Improving a minibinder against a phage tail assembly chaperone

The target is a phage tail assembly chaperone from Marinobacterium, or possibly one domain of it.

Target sequence: MADLTRDQVLTADDRKTKTVKVDEWGKGATLTVITWNAKQRDQFDTYVYETKDDDKNLRSLFVAISVIDPETRKQKFTLQDIEALNDKAEAPLTRLWEAAMELNPVLTSQFEEIAKNS

Starting binder sequence: SEFEESMKEALLKIVQILKKAAERKIKEGNPIGKIVYESLNDVEEKTKKADSSDILMQMYYSLLKLGKKLQQ

All structures and binding outcomes here are computed predictions, not experimental measurements.

Problem: What happens when the binder takes valine in place of Ile14, in helix 1, and glutamate in place of Gln58, in helix 3?

Solution: The modelled interface improves, and this design becomes the baseline, the one that further mutations are made on and compared with. Ile14 lay against the target's Val106, Thr108 and Phe111. The shorter valine keeps Phe111 and meets Leu107, which the binder's Met7 and Leu11 now reach too. Position 58 has no lasting contact before or after, so a closer hydrophobic fit along helix 1 is a plausible cause, though neither mutation is tested alone.

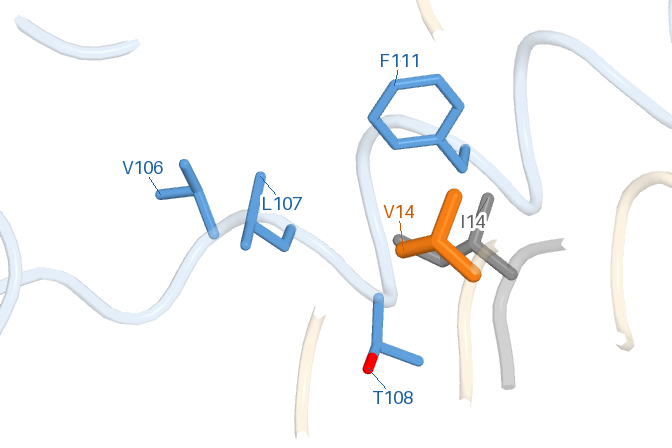
Valine (new, orange) in place of Ile14 (old, gray), with the target's Val106, Leu107, Thr108 and Phe111 in blue. The close-ups each come from a single predicted structure, whose polar contacts are dashed; the text counts only contacts that most of the models share.

Problem: How does the baseline fare with threonine in place of Lys13, in helix 1, and aspartate in place of Met57, in helix 3?

Solution: It ranks lower, and both mutations are dropped. Neither residue at position 13 holds a steady contact. Aspartate keeps methionine's target neighbours, Leu58, Arg59 and Trp97, and adds hydrogen bonds to the backbone of the first two. Those bonds may not repay the cost of placing a charge between leucine and tryptophan. The binder's Met7 also loses the target's Leu107.

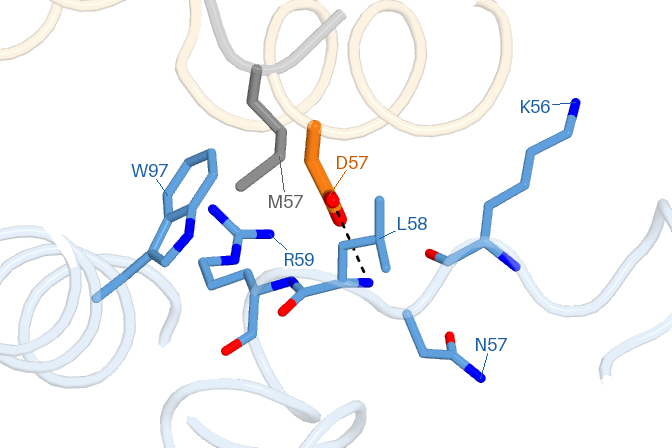
Aspartate in place of Met57, with the target's Leu58, Arg59 and Trp97.

Problem: What comes of isoleucine in place of Met57 and glutamate in place of Tyr61, both in helix 3?

Solution: Predicted binding is improved, and the baseline adopts both. Isoleucine fills the same site by the target's Leu58, Arg59 and Trp97 with a less flexible hydrophobic side chain. Glutamate gives up tyrosine's hydrogen bonds to the target backbone from Lys56 to Leu58, keeping only a contact with Leu58, while the binder's Tyr60 gains the target's Met101. Better nonpolar packing may outweigh the lost bonds, but the credit cannot be divided.

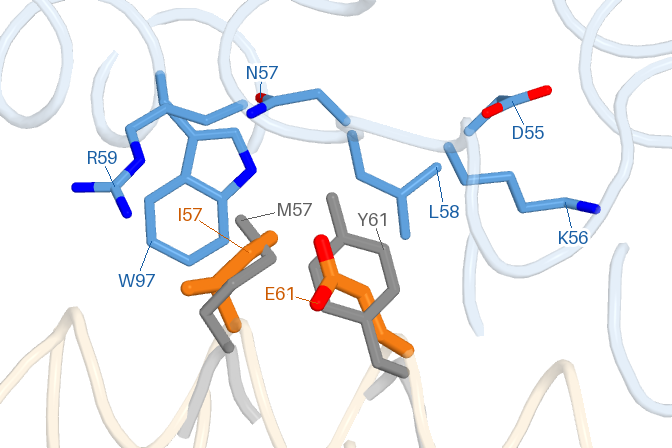
Glutamate in place of Tyr61 and isoleucine in place of Met57, with the target's Lys56, Leu58, Arg59 and Trp97.

Problem: What follows from tyrosine in place of Phe3 and glutamate in place of Val14, both in helix 1?

Solution: The design falls far behind in the prediction and is set aside. Phe3 rested on the target's Trp97, Glu98, Met101 and Glu102, and Val14 on Leu107 and Phe111. The variant cannot be placed reliably on the target, so its contacts are unknown. A charge against that hydrophobic pair is the likelier culprit, although tyrosine's hydroxyl may contribute.

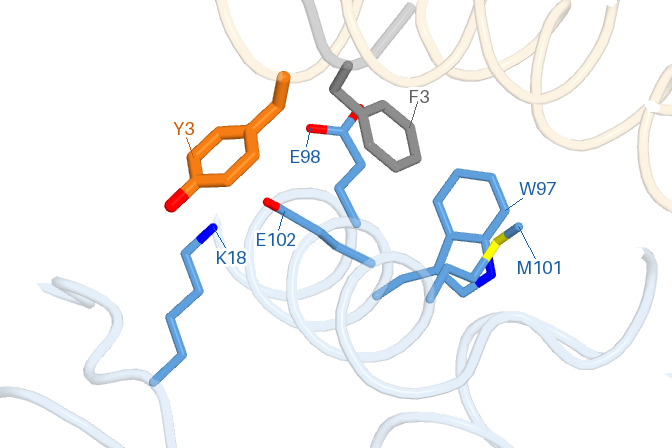
Tyrosine in place of Phe3, with the target's Trp97, Glu98, Met101 and Glu102.

Problem: What is the effect of histidine in place of Glu61 and methionine in place of Leu70, both in helix 3?

Solution: Predicted binding is essentially unchanged, so the baseline stays. Histidine keeps glutamate's contact with the target's Leu58 and adds Lys56, while methionine, like leucine, only grazes the target's Ser118. An added contact does not necessarily make a better design.

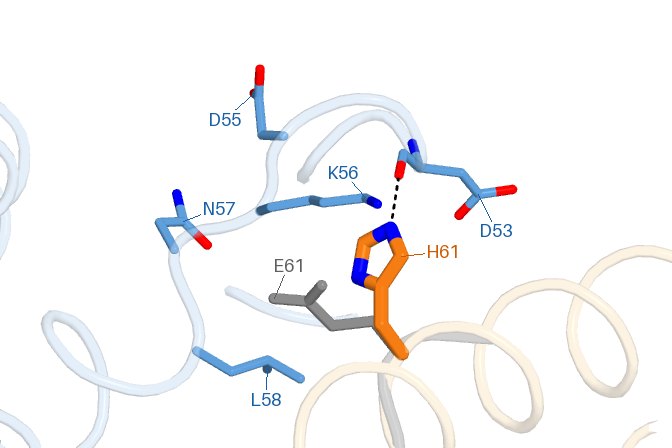
Histidine in place of Glu61, with the target's Lys56, Asn57 and Leu58.

Problem: Where does the design rank with glutamate in place of Asp54 and arginine in place of Glu61, both in helix 3?

Solution: It ranks about level, and neither mutation is kept. Either acid at position 54 forms a salt bridge with the target's Arg59 while lying near the like-charged Glu90. Arginine at 61 loses the target's Leu58 and brings a positive charge close to Arg59. That looks unfavorable, and the contacts do not explain why the pair costs so little.

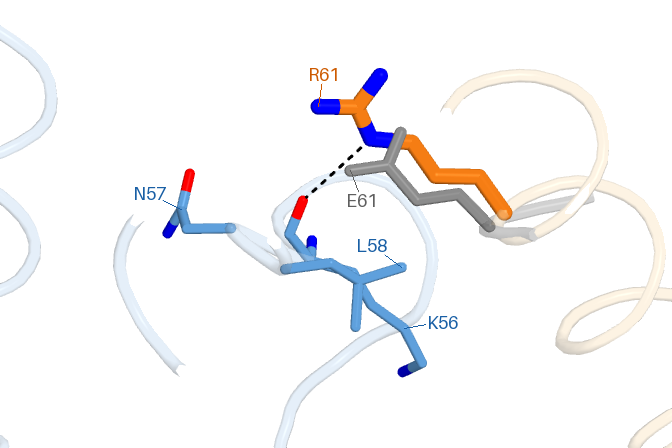
Arginine in place of Glu61, with the target's Lys56, Asn57 and Leu58.

Problem: How does helix 3 respond to phenylalanine in place of Ile57 and phenylalanine in place of Leu63?

Solution: The modelled interface deteriorates, and the baseline stands. The rings meet the same target residues as before: Leu58, Arg59 and Trp97 from position 57, and Phe111 from 63. Meanwhile the binder's Tyr60 loses the target's Met101, and its Glu61 loses the target's Leu58. The added bulk may hold the helix slightly away without reaching anything new.

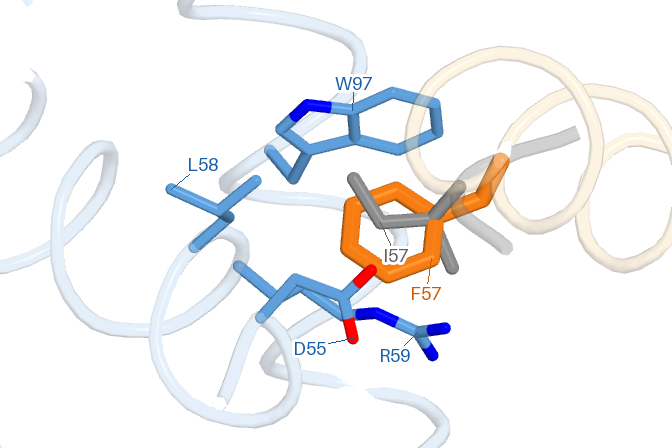
Phenylalanine in place of Ile57, with the target's Leu58, Arg59 and Trp97.

Problem: What happens with phenylalanine in place of Met7, in helix 1, and histidine in place of Glu61, in helix 3?

Solution: This pair comes out ahead in the prediction and joins the baseline. Phenylalanine meets methionine's target partners, Trp97, Met101 and Leu107, with a broad, rigid face that should suit this hydrophobic patch. Histidine keeps the target's Leu58, adds Lys56 and hydrogen-bonds to the backbone of Asp55. The gain comes even though the binder's Leu11 and Val14 lose the target's Leu107. Histidine brought no net benefit in an earlier step, which points toward Phe7 without proving it responsible.

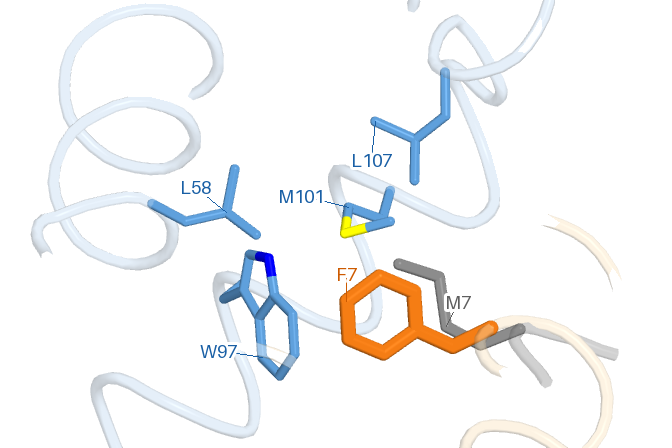
Phenylalanine in place of Met7, with the target's Trp97, Met101 and Leu107.

Problem: What results from valine in place of Ala10, in helix 1, and histidine in place of Tyr60, in helix 3?

Solution: Predicted binding is reduced, and both are discarded. Valine turns alanine's faint touch on the target's Leu107 into a full contact. Histidine retains tyrosine's hydrogen bond to the target's Gln110 and its contacts with Leu58, Leu107 and Phe111, but no longer nestles against Gln110. The smaller, more polar ring probably fills this largely hydrophobic site less well, though crowding by valine is also possible.

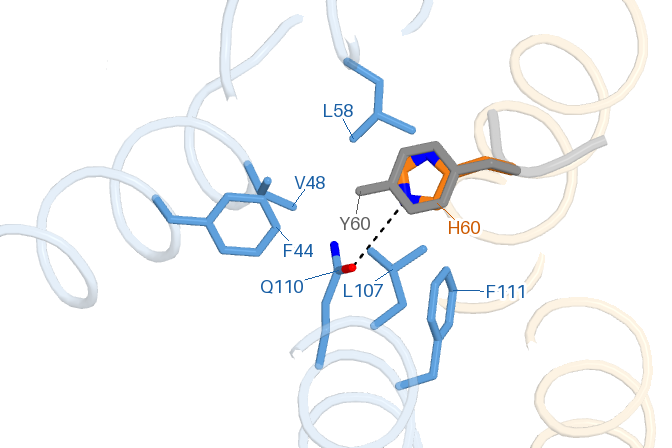
Histidine in place of Tyr60, with the target's Leu58, Leu107, Gln110 and Phe111.

Problem: How does the binder do with phenylalanine in place of Ala10, in helix 1, and tyrosine in place of His61, in helix 3?

Solution: It ranks much lower, leaving the baseline as it is. Phenylalanine reaches the target's Leu107, Thr108 and Phe111, far more than alanine did. Tyrosine stays by the target's Lys56 and Leu58, trading histidine's hydrogen bond with Asp55 for one with Asn57. Elsewhere, the binder's Ile17, Ser53 and Lys65 lose contacts. Since the starting design accommodated Tyr61, the ring at position 10 may be acting as a wedge.

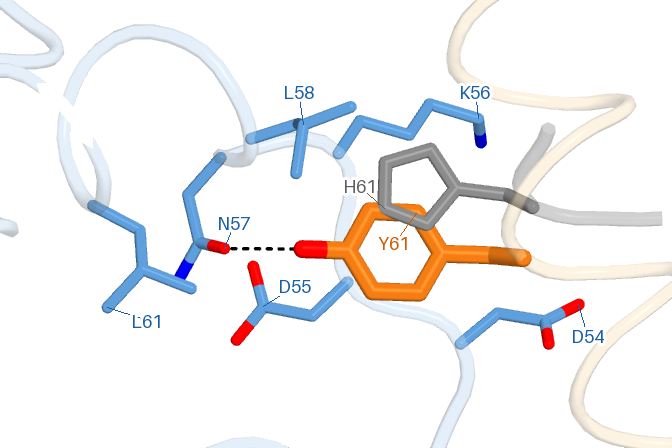
Tyrosine in place of His61, with the target's Asp55, Lys56, Asn57 and Leu58.

Problem: What is the outcome of alanine in place of Ser62 and methionine in place of Gln71, both in helix 3?

Solution: The modelled interface deteriorates sharply, and the pair is rejected. Position 62 has no lasting target contact either way. Methionine stays beside the target's Ile114 and Ser118 and adds Asn117, but lacks the amide with which glutamine hydrogen-bonded to the backbone of Ile114. Losing that bond may loosen the helix, as the binder's Ser53 and Ile57 also shed contacts, though this hardly explains so large a drop.

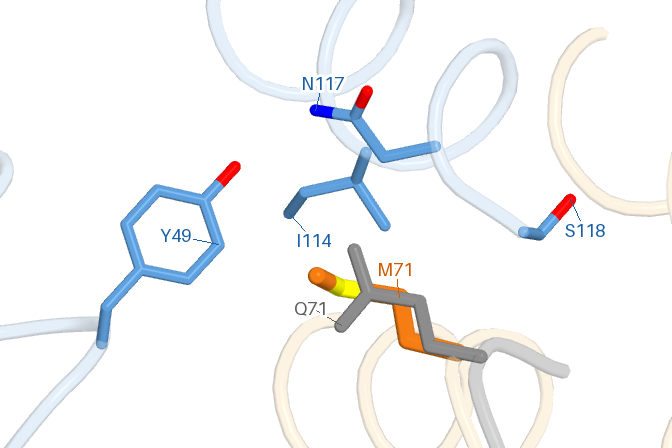
Methionine in place of Gln71, with the target's Ile114, Asn117 and Ser118.

Problem: What about phenylalanine in place of Arg24, in helix 1, and valine in place of Ser53, in helix 3?

Solution: The prediction is about even, and the baseline is retained. Arginine's hydrogen bond to the backbone of the target's Ala115 disappears, and phenylalanine finds no steady partner. Valine leans on the target's Trp97 as serine did. Either the bond matters little or valine makes up for it.

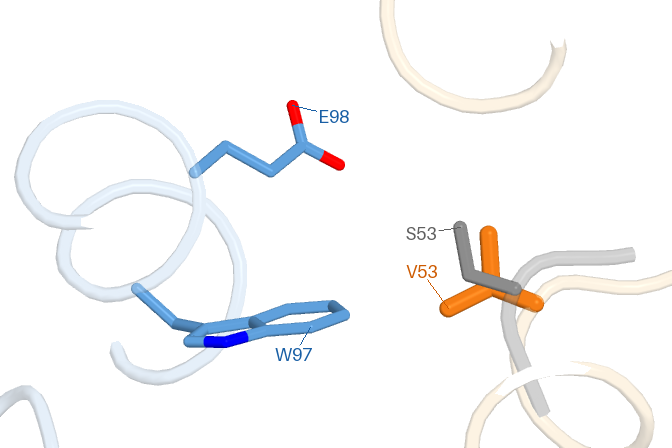
Valine in place of Ser53, with the target's Trp97 and Glu98.

Problem: How does the design fare with glycine in place of Ser53 and lysine in place of Tyr60, both in helix 3?

Solution: Predicted binding is greatly reduced, so neither is carried forward. No trustworthy placement emerges for the variant. Ser53 touched the target's Trp97, while Tyr60 lay among Leu58, Leu107 and Phe111 and hydrogen-bonded to Gln110. Lysine would put a flexible, charged chain in that hydrophobic site, and glycine may also weaken the helix.

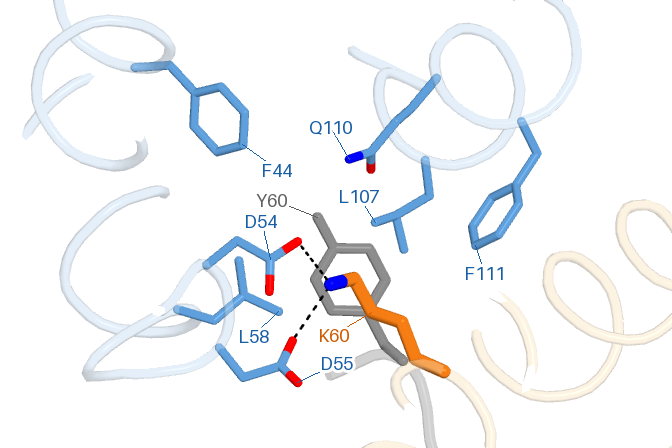
Lysine in place of Tyr60, with the target's Leu58, Leu107, Gln110 and Phe111.

Problem: What do lysine in place of Phe3 and methionine in place of Val14 do in helix 1?

Solution: The variant ranks far lower and is abandoned. Its position on the target is too uncertain to read contacts from. Lysine might seem suited to the target's Glu98 and Glu102, but it removes the ring that covered Trp97 and Met101. Methionine may also fit less neatly than valine against the target's Phe111.

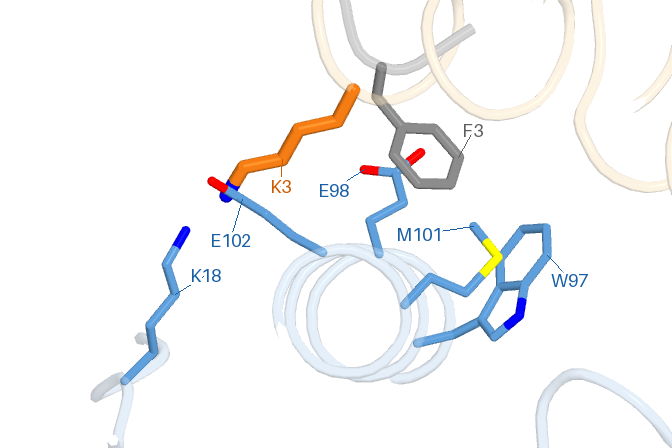
Lysine in place of Phe3, with the target's Trp97, Glu98, Met101 and Glu102.

Problem: What follows from phenylalanine in place of Val14 and lysine in place of Ile17, both in helix 1?

Solution: The design comes out far behind in the prediction, and the baseline holds. Phenylalanine keeps the target's Phe111 and extends to Ile114. Lysine touches the target's Glu112, as isoleucine did, without forming a salt bridge. The binder's Phe3, Phe7 and Leu18 each lose a contact, suggesting that the larger ring displaces helix 1.

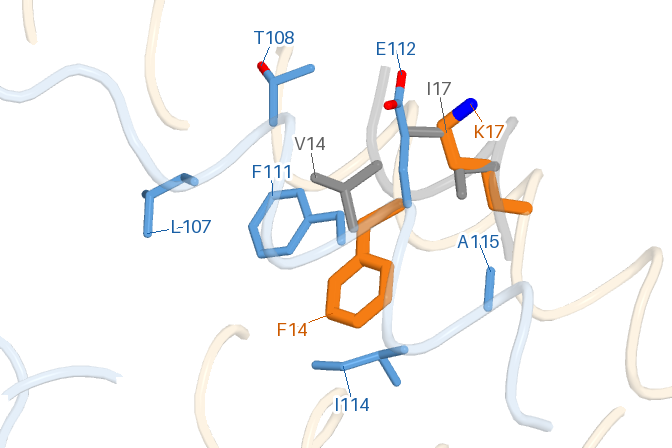
Lysine in place of Ile17 and phenylalanine in place of Val14, with the target's Phe111, Glu112 and Ile114.

Problem: What happens with alanine in place of Val14, in helix 1, and tryptophan in place of Gly67, in helix 3?

Solution: The modelled interface deteriorates badly, and both mutations are dropped. Alanine still meets the target's Phe111, with less surface to offer. Tryptophan presses on the target's Ile114, which glycine only brushed, and the binder's Gln71 loses its hold there, hydrogen bond included. The binder's Ala21 also leaves the target's Ala115. Tryptophan may simply be too large for this gap.

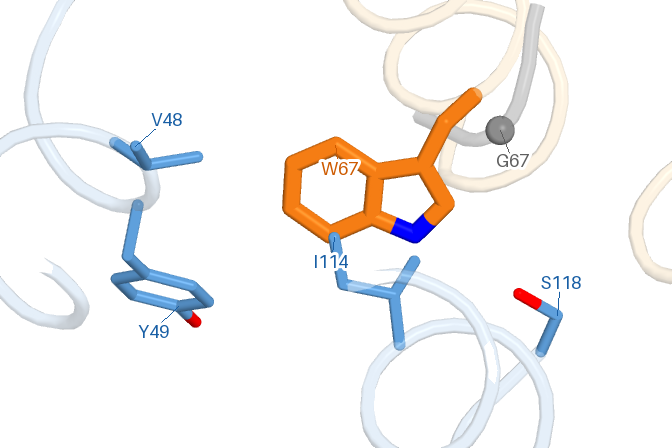
Tryptophan in place of Gly67, with the target's Val48, Tyr49, Ile114 and Ser118.

The best design overall carries Phe7, Val14, Ile57, Glu58 and His61. It ranks far above the start, and its predicted interface is confident.

Final binder sequence: SEFEESFKEALLKVVQILKKAAERKIKEGNPIGKIVYESLNDVEEKTKKADSSDILIEMYHSLLKLGKKLQQ

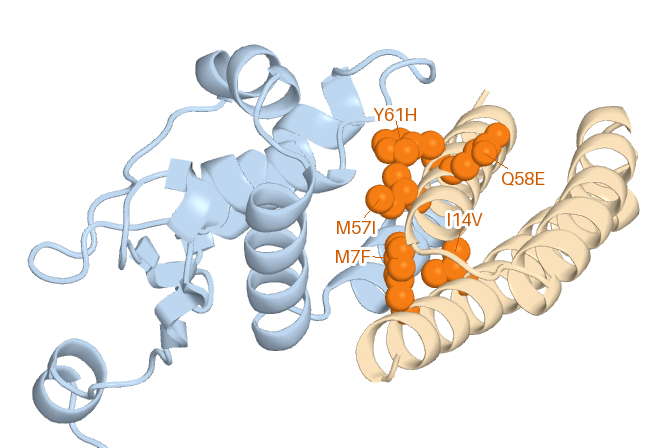
The whole final complex, with the target pale blue, the binder pale orange and the side chains that differ from the start as orange spheres.

The predictions favor a binder that covers this target's hydrophobic surface with closely fitted side chains, although paired mutations leave each individual preference an inference. Phenylalanines at binder positions 3 and 7 cover the target's Trp97 and Met101, with isoleucine at 57 between the target's Trp97 and Leu58. The binder's Val14, Leu18, Leu63 and Leu64 surround the target's Phe111, joined by Tyr60, whose ring also reaches Leu58 and Leu107 and whose hydroxyl can bond to Gln110.

Around this core, the models favor polar partners: an acid at binder position 54 for the target's Arg59, and glutamine at 71 for the backbone of Ile114. In the final model, the binder's Glu58 and Lys68 also pair with the target's Lys56 and Asp53, respectively. Binder position 61 appears fairly tolerant. The predictions disfavor charges at binder positions 3, 14, 57 and 60, and large rings at 10, 14, 57, 63 and 67, where extra bulk tends to coincide with lost contacts elsewhere.